Side-chain swaps in a nanobody against the ATP synthase epsilon chain

A site built mostly from β-strands poses an awkward chemical problem. Nonpolar side chains lie close to polar and charged ones, and a binder has to cover the former without stripping water from the latter and leaving them unpaired. Here the target was the ATP synthase epsilon chain from Planctomycetota, and the binder was a nanobody.

Target sequence: MADLRLVLVTPEKTLFDRPVASLQVPLFDGGAGVYPGRAPLVGRLGAGVLRLRGAGGESESYFIDGGFVQVKGPVVSVLTNSAVECGQISRRVAQQQLSAVLAERAALDEEYRSKARRIETARRRLQAAGRE

Starting nanobody: QVQLVESGGGLVQPGGSLRLSCVASGFTSSNTYNNWFRQAPGKEREFVAGVFSIGNAKYYADSVKGRFTVSRDDAKNTVYLQMNSLKPEDTGVYYCKRLVLTTGKELWGQGTQVTVSS

The two are predicted to dock like this:
Amino acid sequence: MADLRLVLVTPEKTLFDRPVASLQVPLFDGGAGVYPGRAPLVGRLGAGVLRLRGAGGESESYFIDGGFVQVKGPVVSVLTNSAVECGQISRRVAQQQLSAVLAERAALDEEYRSKARRIETARRRLQAAGRE
Amino acid sequence: QVQLVESGGGLVQPGGSLRLSCVASGFTSSNTYNNWFRQAPGKEREFVAGVFSIGNAKYYADSVKGRFTVSRDDAKNTVYLQMNSLKPEDTGVYYCKRLVLTTGKELWGQGTQVTVSS
Repeated sequence: MADLRLVLVTPEKTLFDRPVASLQVPLFDGGAGVYPGRAPLVGRLGAGVLRLRGAGGESESYFIDGGFVQVKGPVVSVLTNSAVECGQISRRVAQQQLSAVLAERAALDEEYRSKARRIETARRRLQAAGRE
Repeated sequence: QVQLVESGGGLVQPGGSLRLSCVASGFTSSNTYNNWFRQAPGKEREFVAGVFSIGNAKYYADSVKGRFTVSRDDAKNTVYLQMNSLKPEDTGVYYCKRLVLTTGKELWGQGTQVTVSS
């Protein structure tokens, strides 16, 4: 029995809704494990790796780009800007994306904050490339 | 029995504003993700904006960022779409959608027409 149910949503659609045995979520201030019987949680997600474990011990990893998580009973709801299976991330392309963001000019406070977030996301995406 | 009903559509000149409402009967906003989609004649339905019940997180299509604002009023079980600086390309039927996160069920409204004509 998987005991948890993950509902993973992007702004445009539900990516999947399926049973899982456990999760590792990338909270803004550090990773957290989610297991059956965990107390209710509402948290802001950072950019990072969402790891799922199935009932048979199988593992899947997705790079997600911020959002929110709610744990309520057996249901874990994750809303994120995007989710990409880590094995599908090209390290070369991720490195090119990081270089491009680093090269951008920012003149306004708003632009500086946006660039900083995008640099951090790009760095974490590169780190996640190829992870299981 | 849960129903979503859109209202507030109409005809407006470019640069004008409209506010759409989506009212859900017999249902609370708890554990939901609420979206607006639009469909122009001959085109596929496209995402416009969404608001997540947790943390009131808001998301927008690039084509509407800075011009549209999504919001919700839990007391009235209503989701709004404030549309400013409207352009002819915003013309279409606007649909609200509600995803009930605990069941995975999607509910759709019937749509409201928005026409932006020069």

All structures and outcomes were computed, and none was measured experimentally. Numbering is sequential along each chain and follows no antibody scheme. Each candidate carried swaps in the nanobody and was compared with its parent, the best design up to that point.

1. I54A shortened a CDR2 isoleucine whose contacts were unknown, because the starting nanobody could not be placed reliably on the target. Once the swap was made, the predicted interaction was strengthened, and this candidate became the parent. A54 lay against target Q70 and formed a backbone hydrogen bond with it. The smaller side chain probably let the loop approach more closely.

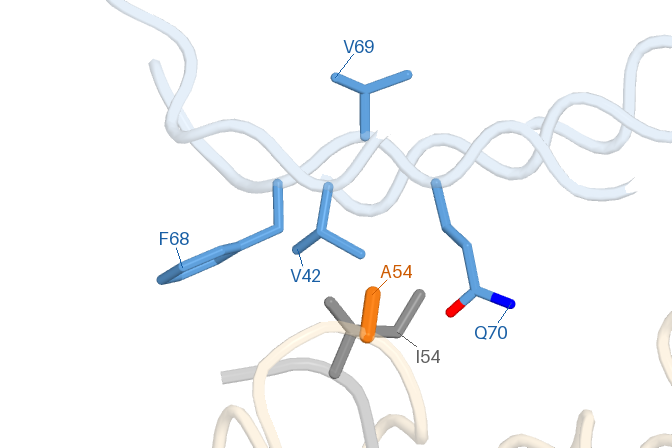
I54A is shown with the old side chain in gray, the new one in orange, and target V42, F68, V69 and Q70 in blue. The close-ups each come from a single predicted structure, whose polar contacts are dashed; only those that persist from model to model count as bonds in the text.

2. K58T changed a CDR2 residue with no lasting target contact, while G104S changed a CDR3 glycine that grazed target R5 and D17. The modelled interaction benefited, and both swaps were kept. T58 remained unengaged, but S104 rested against D17 and hydrogen-bonded to it. A hydroxyl suits a carboxylate, making serine the likelier contributor, though neither swap was tested alone.

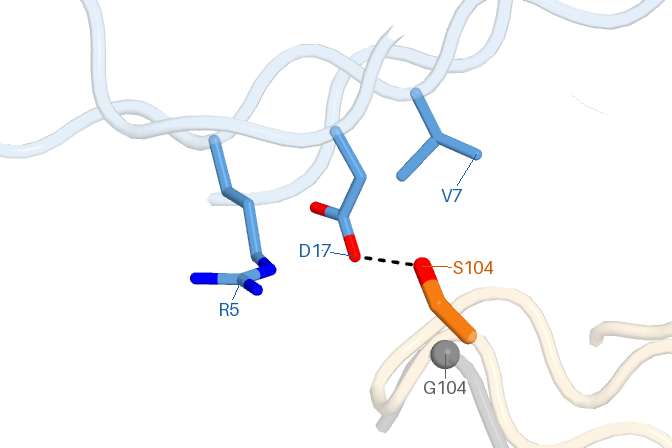
G104S is shown with target R5, V7 and D17.

3. L101F replaced a CDR3 leucine that touched target S77. Introducing it increased predicted affinity, and it was carried forward. F101 reached target V7 as well as S77. The broad ring plausibly covered more nonpolar strand surface, outweighing contacts lost elsewhere.

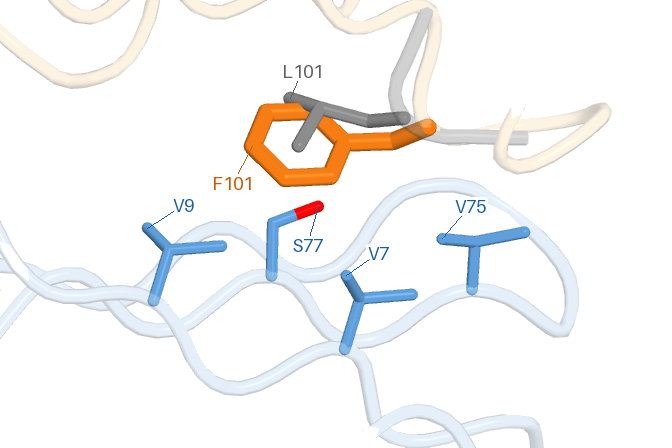
L101F is shown with target V7, V9, V75 and S77.

4. A54V enlarged the alanine beside target Q70. The candidate was predicted to perform on par with the parent and was not kept. V54 added contact with target F68, but binder F52 left target S77 and binder S53 lost its hydrogen bond to Q70. Gains and losses may have cancelled.

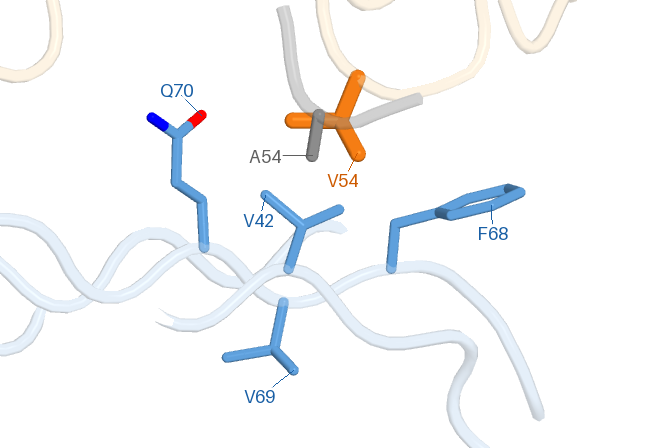
A54V is shown with target V42, F68, V69 and Q70.

5. A54I restored isoleucine in place of that same alanine. With this swap, the predicted interaction was undermined, so alanine stayed. I54 touched target F68 and Q70, with the same losses as valine, so the contacts did not explain the difference. Room for valine but little more would fit all the results at this position.

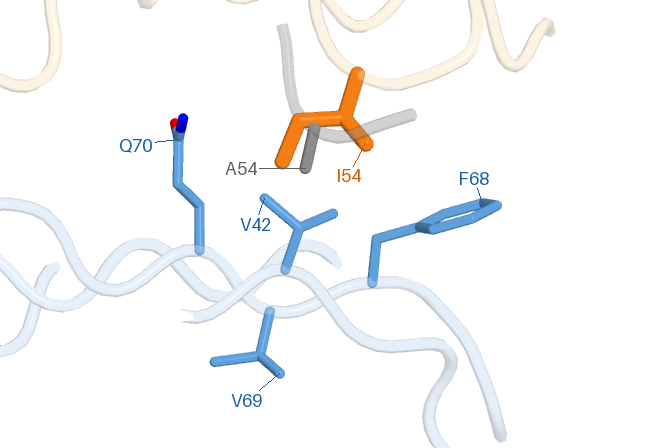
A54I is shown with target V42, F68, V69 and Q70.

6. Y59R replaced a CDR2 tyrosine lying on target P11 and L79. The modelled interaction was essentially unaffected, and the parent stood. R59 touched the same residues, suggesting that arginine's hydrocarbon stem could stand in for the ring.

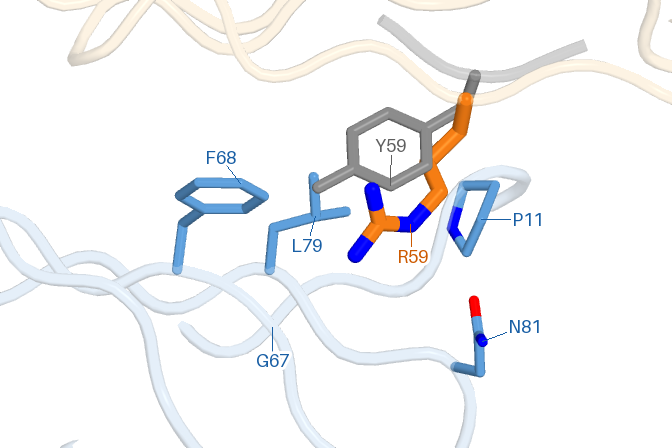
Y59R is shown with target P11, F68 and L79.

7. F52Q removed a CDR2 ring from target F68, S77 and L79, while S104T and E106D altered CDR3 residues hydrogen-bonded to target D17 and T14, respectively. Introducing them sharply decreased predicted affinity, and they were dropped. No reliable binding arrangement emerged. Trading an aromatic ring for a polar amide was a plausible cause, but the swaps could not be separated.

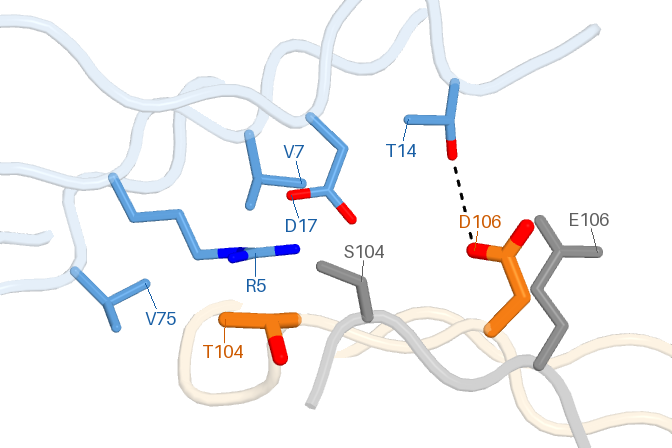
S104T and E106D are shown with target R5, T14 and D17.

8. S53Y replaced the CDR2 serine that hydrogen-bonded to target Q70. This candidate was predicted to perform worse than the parent and was set aside. Y53 leaned on Q70 without that bond. Since candidate 4 had lost the same bond harmlessly, tyrosine's bulk may also have mattered.

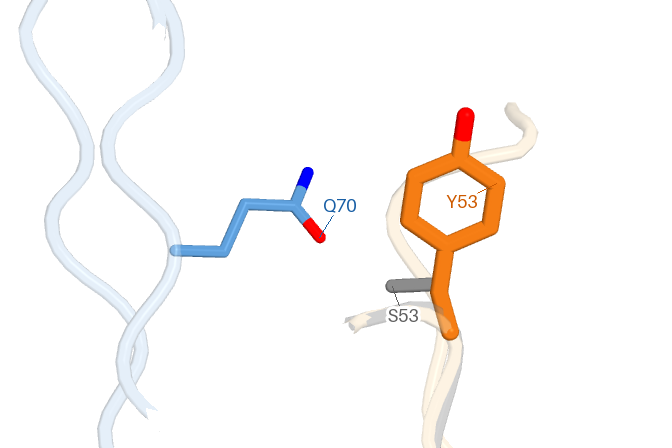
S53Y is shown with target Q70.

9. S30D in CDR1 and T102E in CDR3 changed residues that skimmed target K72 and V75, respectively, and F52W enlarged the ring on target F68, S77 and L79. Once these swaps were made, the computed interaction was strengthened, giving a new parent. D30 formed a salt bridge with K72, W52 extended onto target V69 and Q70, and E102 made a backbone hydrogen bond to target R5. Charge pairing and wider aromatic coverage could both have helped, although no swap was isolated.

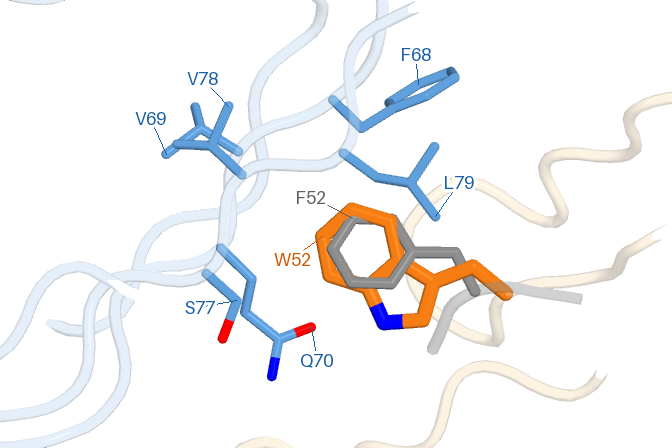
F52W is shown with target F68, V69, Q70, S77 and L79.

10. G55Y replaced a CDR2 glycine that brushed target V42 and F68, and F101R replaced the ring now covering target V7, V9 and S77. The predicted interaction suffered badly, and neither swap was kept. The nanobody could no longer be placed with confidence. A charge against the valines, crowding by tyrosine, or both may have been responsible.

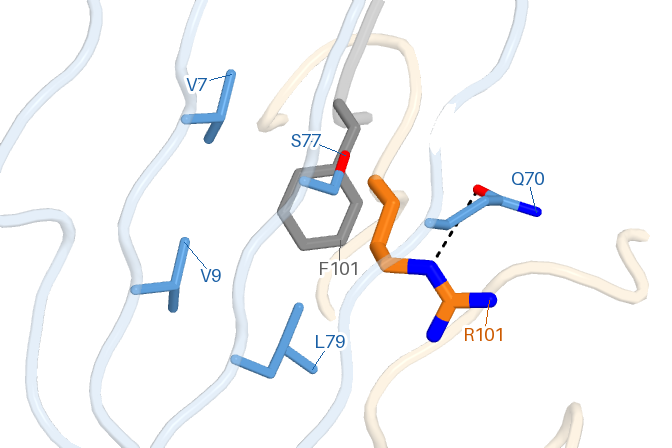
F101R is shown with target V7, V9 and S77.

11. D30V replaced the partner of target K72, Y59V the ring on target P11 and L79, and F101L the ring on target V7, V9 and S77. Introducing them greatly decreased predicted affinity, so the parent remained. The salt bridge vanished, V59 retained only P11, and L101 retained only S77. Reduced nonpolar coverage probably contributed, consistent with candidate 3.

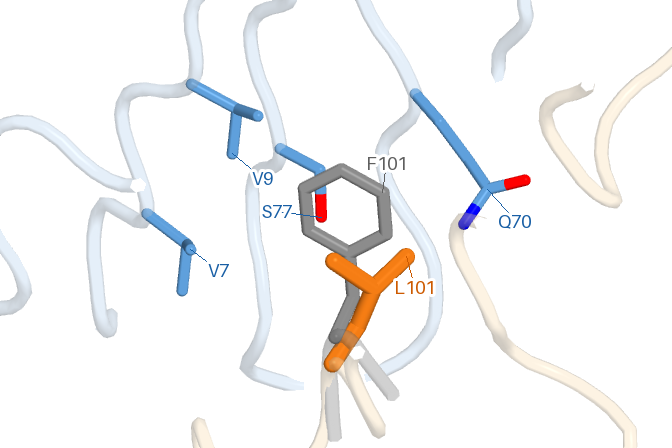
F101L is shown with target V7, V9, Q70 and S77.

12. K105R exchanged a CDR3 lysine that had no persistent target contact. The candidate performed on par with the parent in the predictions and was not adopted. Arginine also stayed unengaged and preserved the charge, which likely explained the tie.

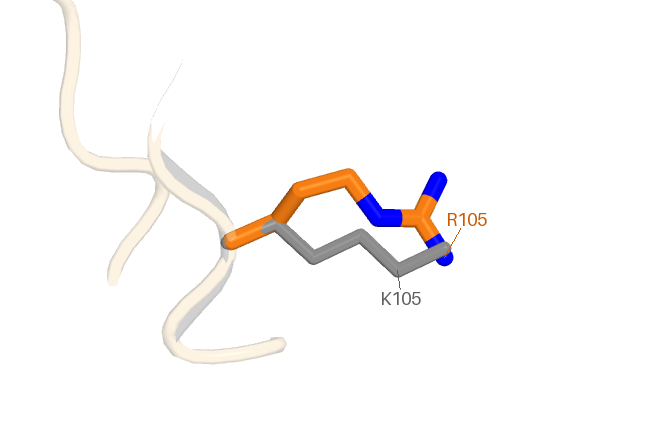
K105R is shown with no target residue close enough to draw.

13. A54V, G55M and Y59F changed CDR2, where alanine touched target Q70, glycine grazed target V42 and F68, and tyrosine covered target P11 and L79. With these swaps, the predicted interaction was strengthened, and all were carried forward. V54 kept Q70, M55 settled on V42 and F68, and F59 added F68. Because A54V alone had been neutral in an earlier parent, better burial of F68 by the other two was the likelier reason.

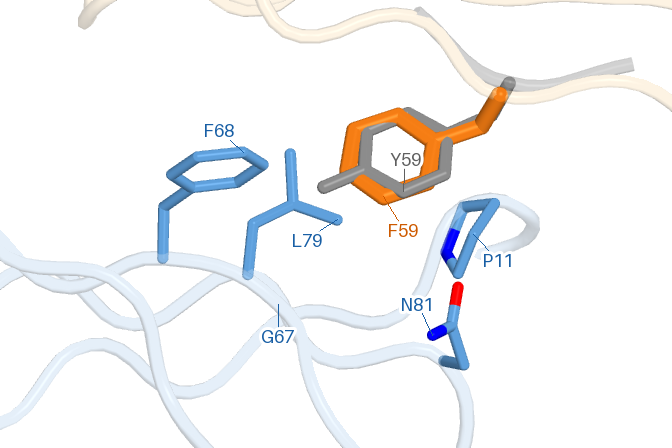
Y59F is shown with target P11, F68 and L79.

14. F101S replaced the ring on target V7, V9 and S77. The modelled interaction suffered severely, and phenylalanine stayed. S101 made only glancing contact with target R5, V7 and S77. This lone swap showed the position's importance, probably because serine was too small and polar to cover the valines.

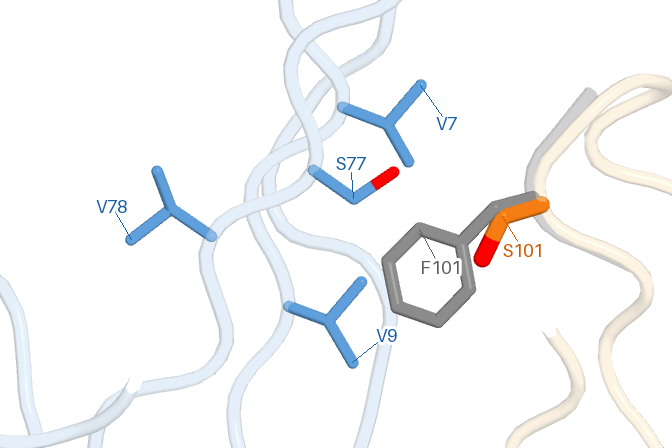
F101S is shown with target V7, V9, S77 and V78.

15. N31I and S104K replaced the hydrogen-bond partners of target S77 and D17, respectively, while W52M replaced the indole spanning target F68, V69, Q70, S77 and L79. Introducing them steeply decreased predicted affinity, and they were discarded. With no dependable model of the complex, lost hydrogen bonds and lost ring area were both possible causes.

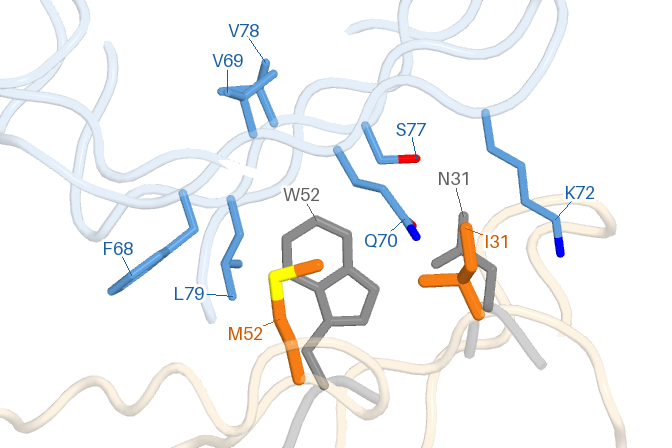
W52M and N31I are shown with target F68, Q70, S77 and L79.

16. Y33H changed a CDR1 tyrosine that touched target P11 and L79 and hydrogen-bonded to the P11 backbone. Alongside it, W52Y and F59R changed rings that shared target F68 and L79. The candidate was predicted to perform far worse than the parent and was dropped. On the target, H33 touched only V9, Y52 only L79, and R59 only P11. The aromatic cluster apparently lost its fit, and the earlier tolerance of R59 cast more suspicion on the other swaps.

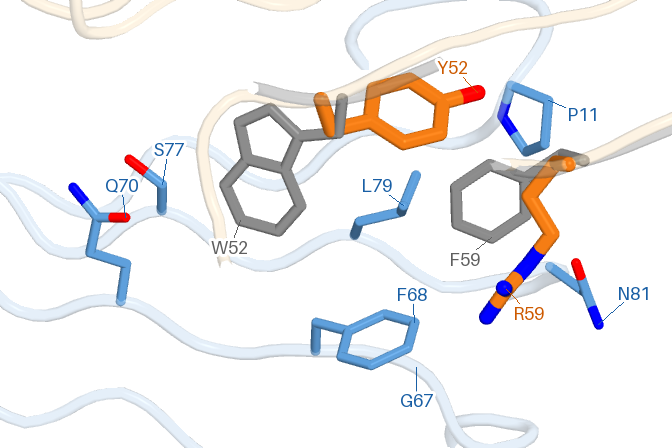
W52Y and F59R are shown with target P11, F68, Q70 and L79.

17. N31H replaced the asparagine bonded to target S77, Y33R the tyrosine on target P11 and L79, and T103I a threonine that skimmed target R5. Once they were made, the predicted interaction was badly undermined, and the parent stood. H31 hydrogen-bonded to target Q70 and S77, R33 bonded to the backbone of target T10 and K13, and I103 found no steady partner. Meanwhile, binder F59 left target F68 and binder L99 left target V9. The new polar contacts seemingly could not repay the lost packing.

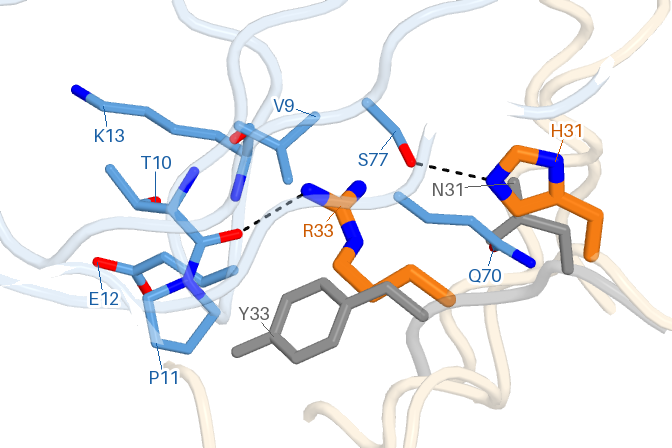
Y33R and N31H are shown with target T10, P11, K13, Q70 and S77.

The best design was candidate 13, predicted to bind far better than the start. It differed from the starting nanobody by S30D, F52W, I54V, G55M, K58T, Y59F, L101F, T102E and G104S.

Final nanobody: QVQLVESGGGLVQPGGSLRLSCVASGFTSDNTYNNWFRQAPGKEREFVAGVWSVMNATFYADSVKGRFTVSRDDAKNTVYLQMNSLKPEDTGVYYCKRLVFETSKELWGQGTQVTVSS

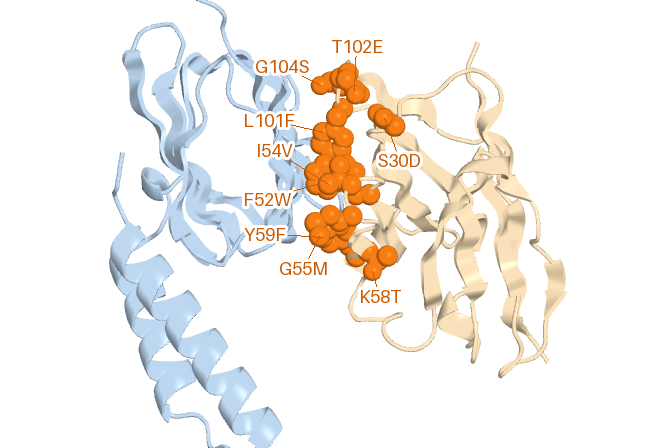
The final complex is shown with the target in pale blue, the binder in pale orange, and side chains that differ from the start as orange spheres.

The predictions favored broad nonpolar side chains laid across the target's strands. The clearest case was binder F101 over target V7, V9 and S77, where leucine did worse and serine far worse. Combined swaps also supported binder W52 across target F68, Q70 and L79, binder M55 on target V42 and F68, and binder Y33 and F59 around target P11 and L79. Framework residues F37 and F47 added packing against the target's P11–E12 loop.

Around this core, the favored design matched polar groups, pairing binder D30 with target K72, binder N31 with target S77, binder S104 with target D17, and binder E106 with target T14, though none of these pairs was tested alone. In the binder, the predictions preferred alanine or valine to isoleucine at position 54 and serine to tyrosine at 53, and were indifferent between lysine and arginine at 105. They most strongly disfavored candidates that gave up the aromatic rings at 52 or 101, or that gained hydrogen bonds at the expense of nonpolar packing.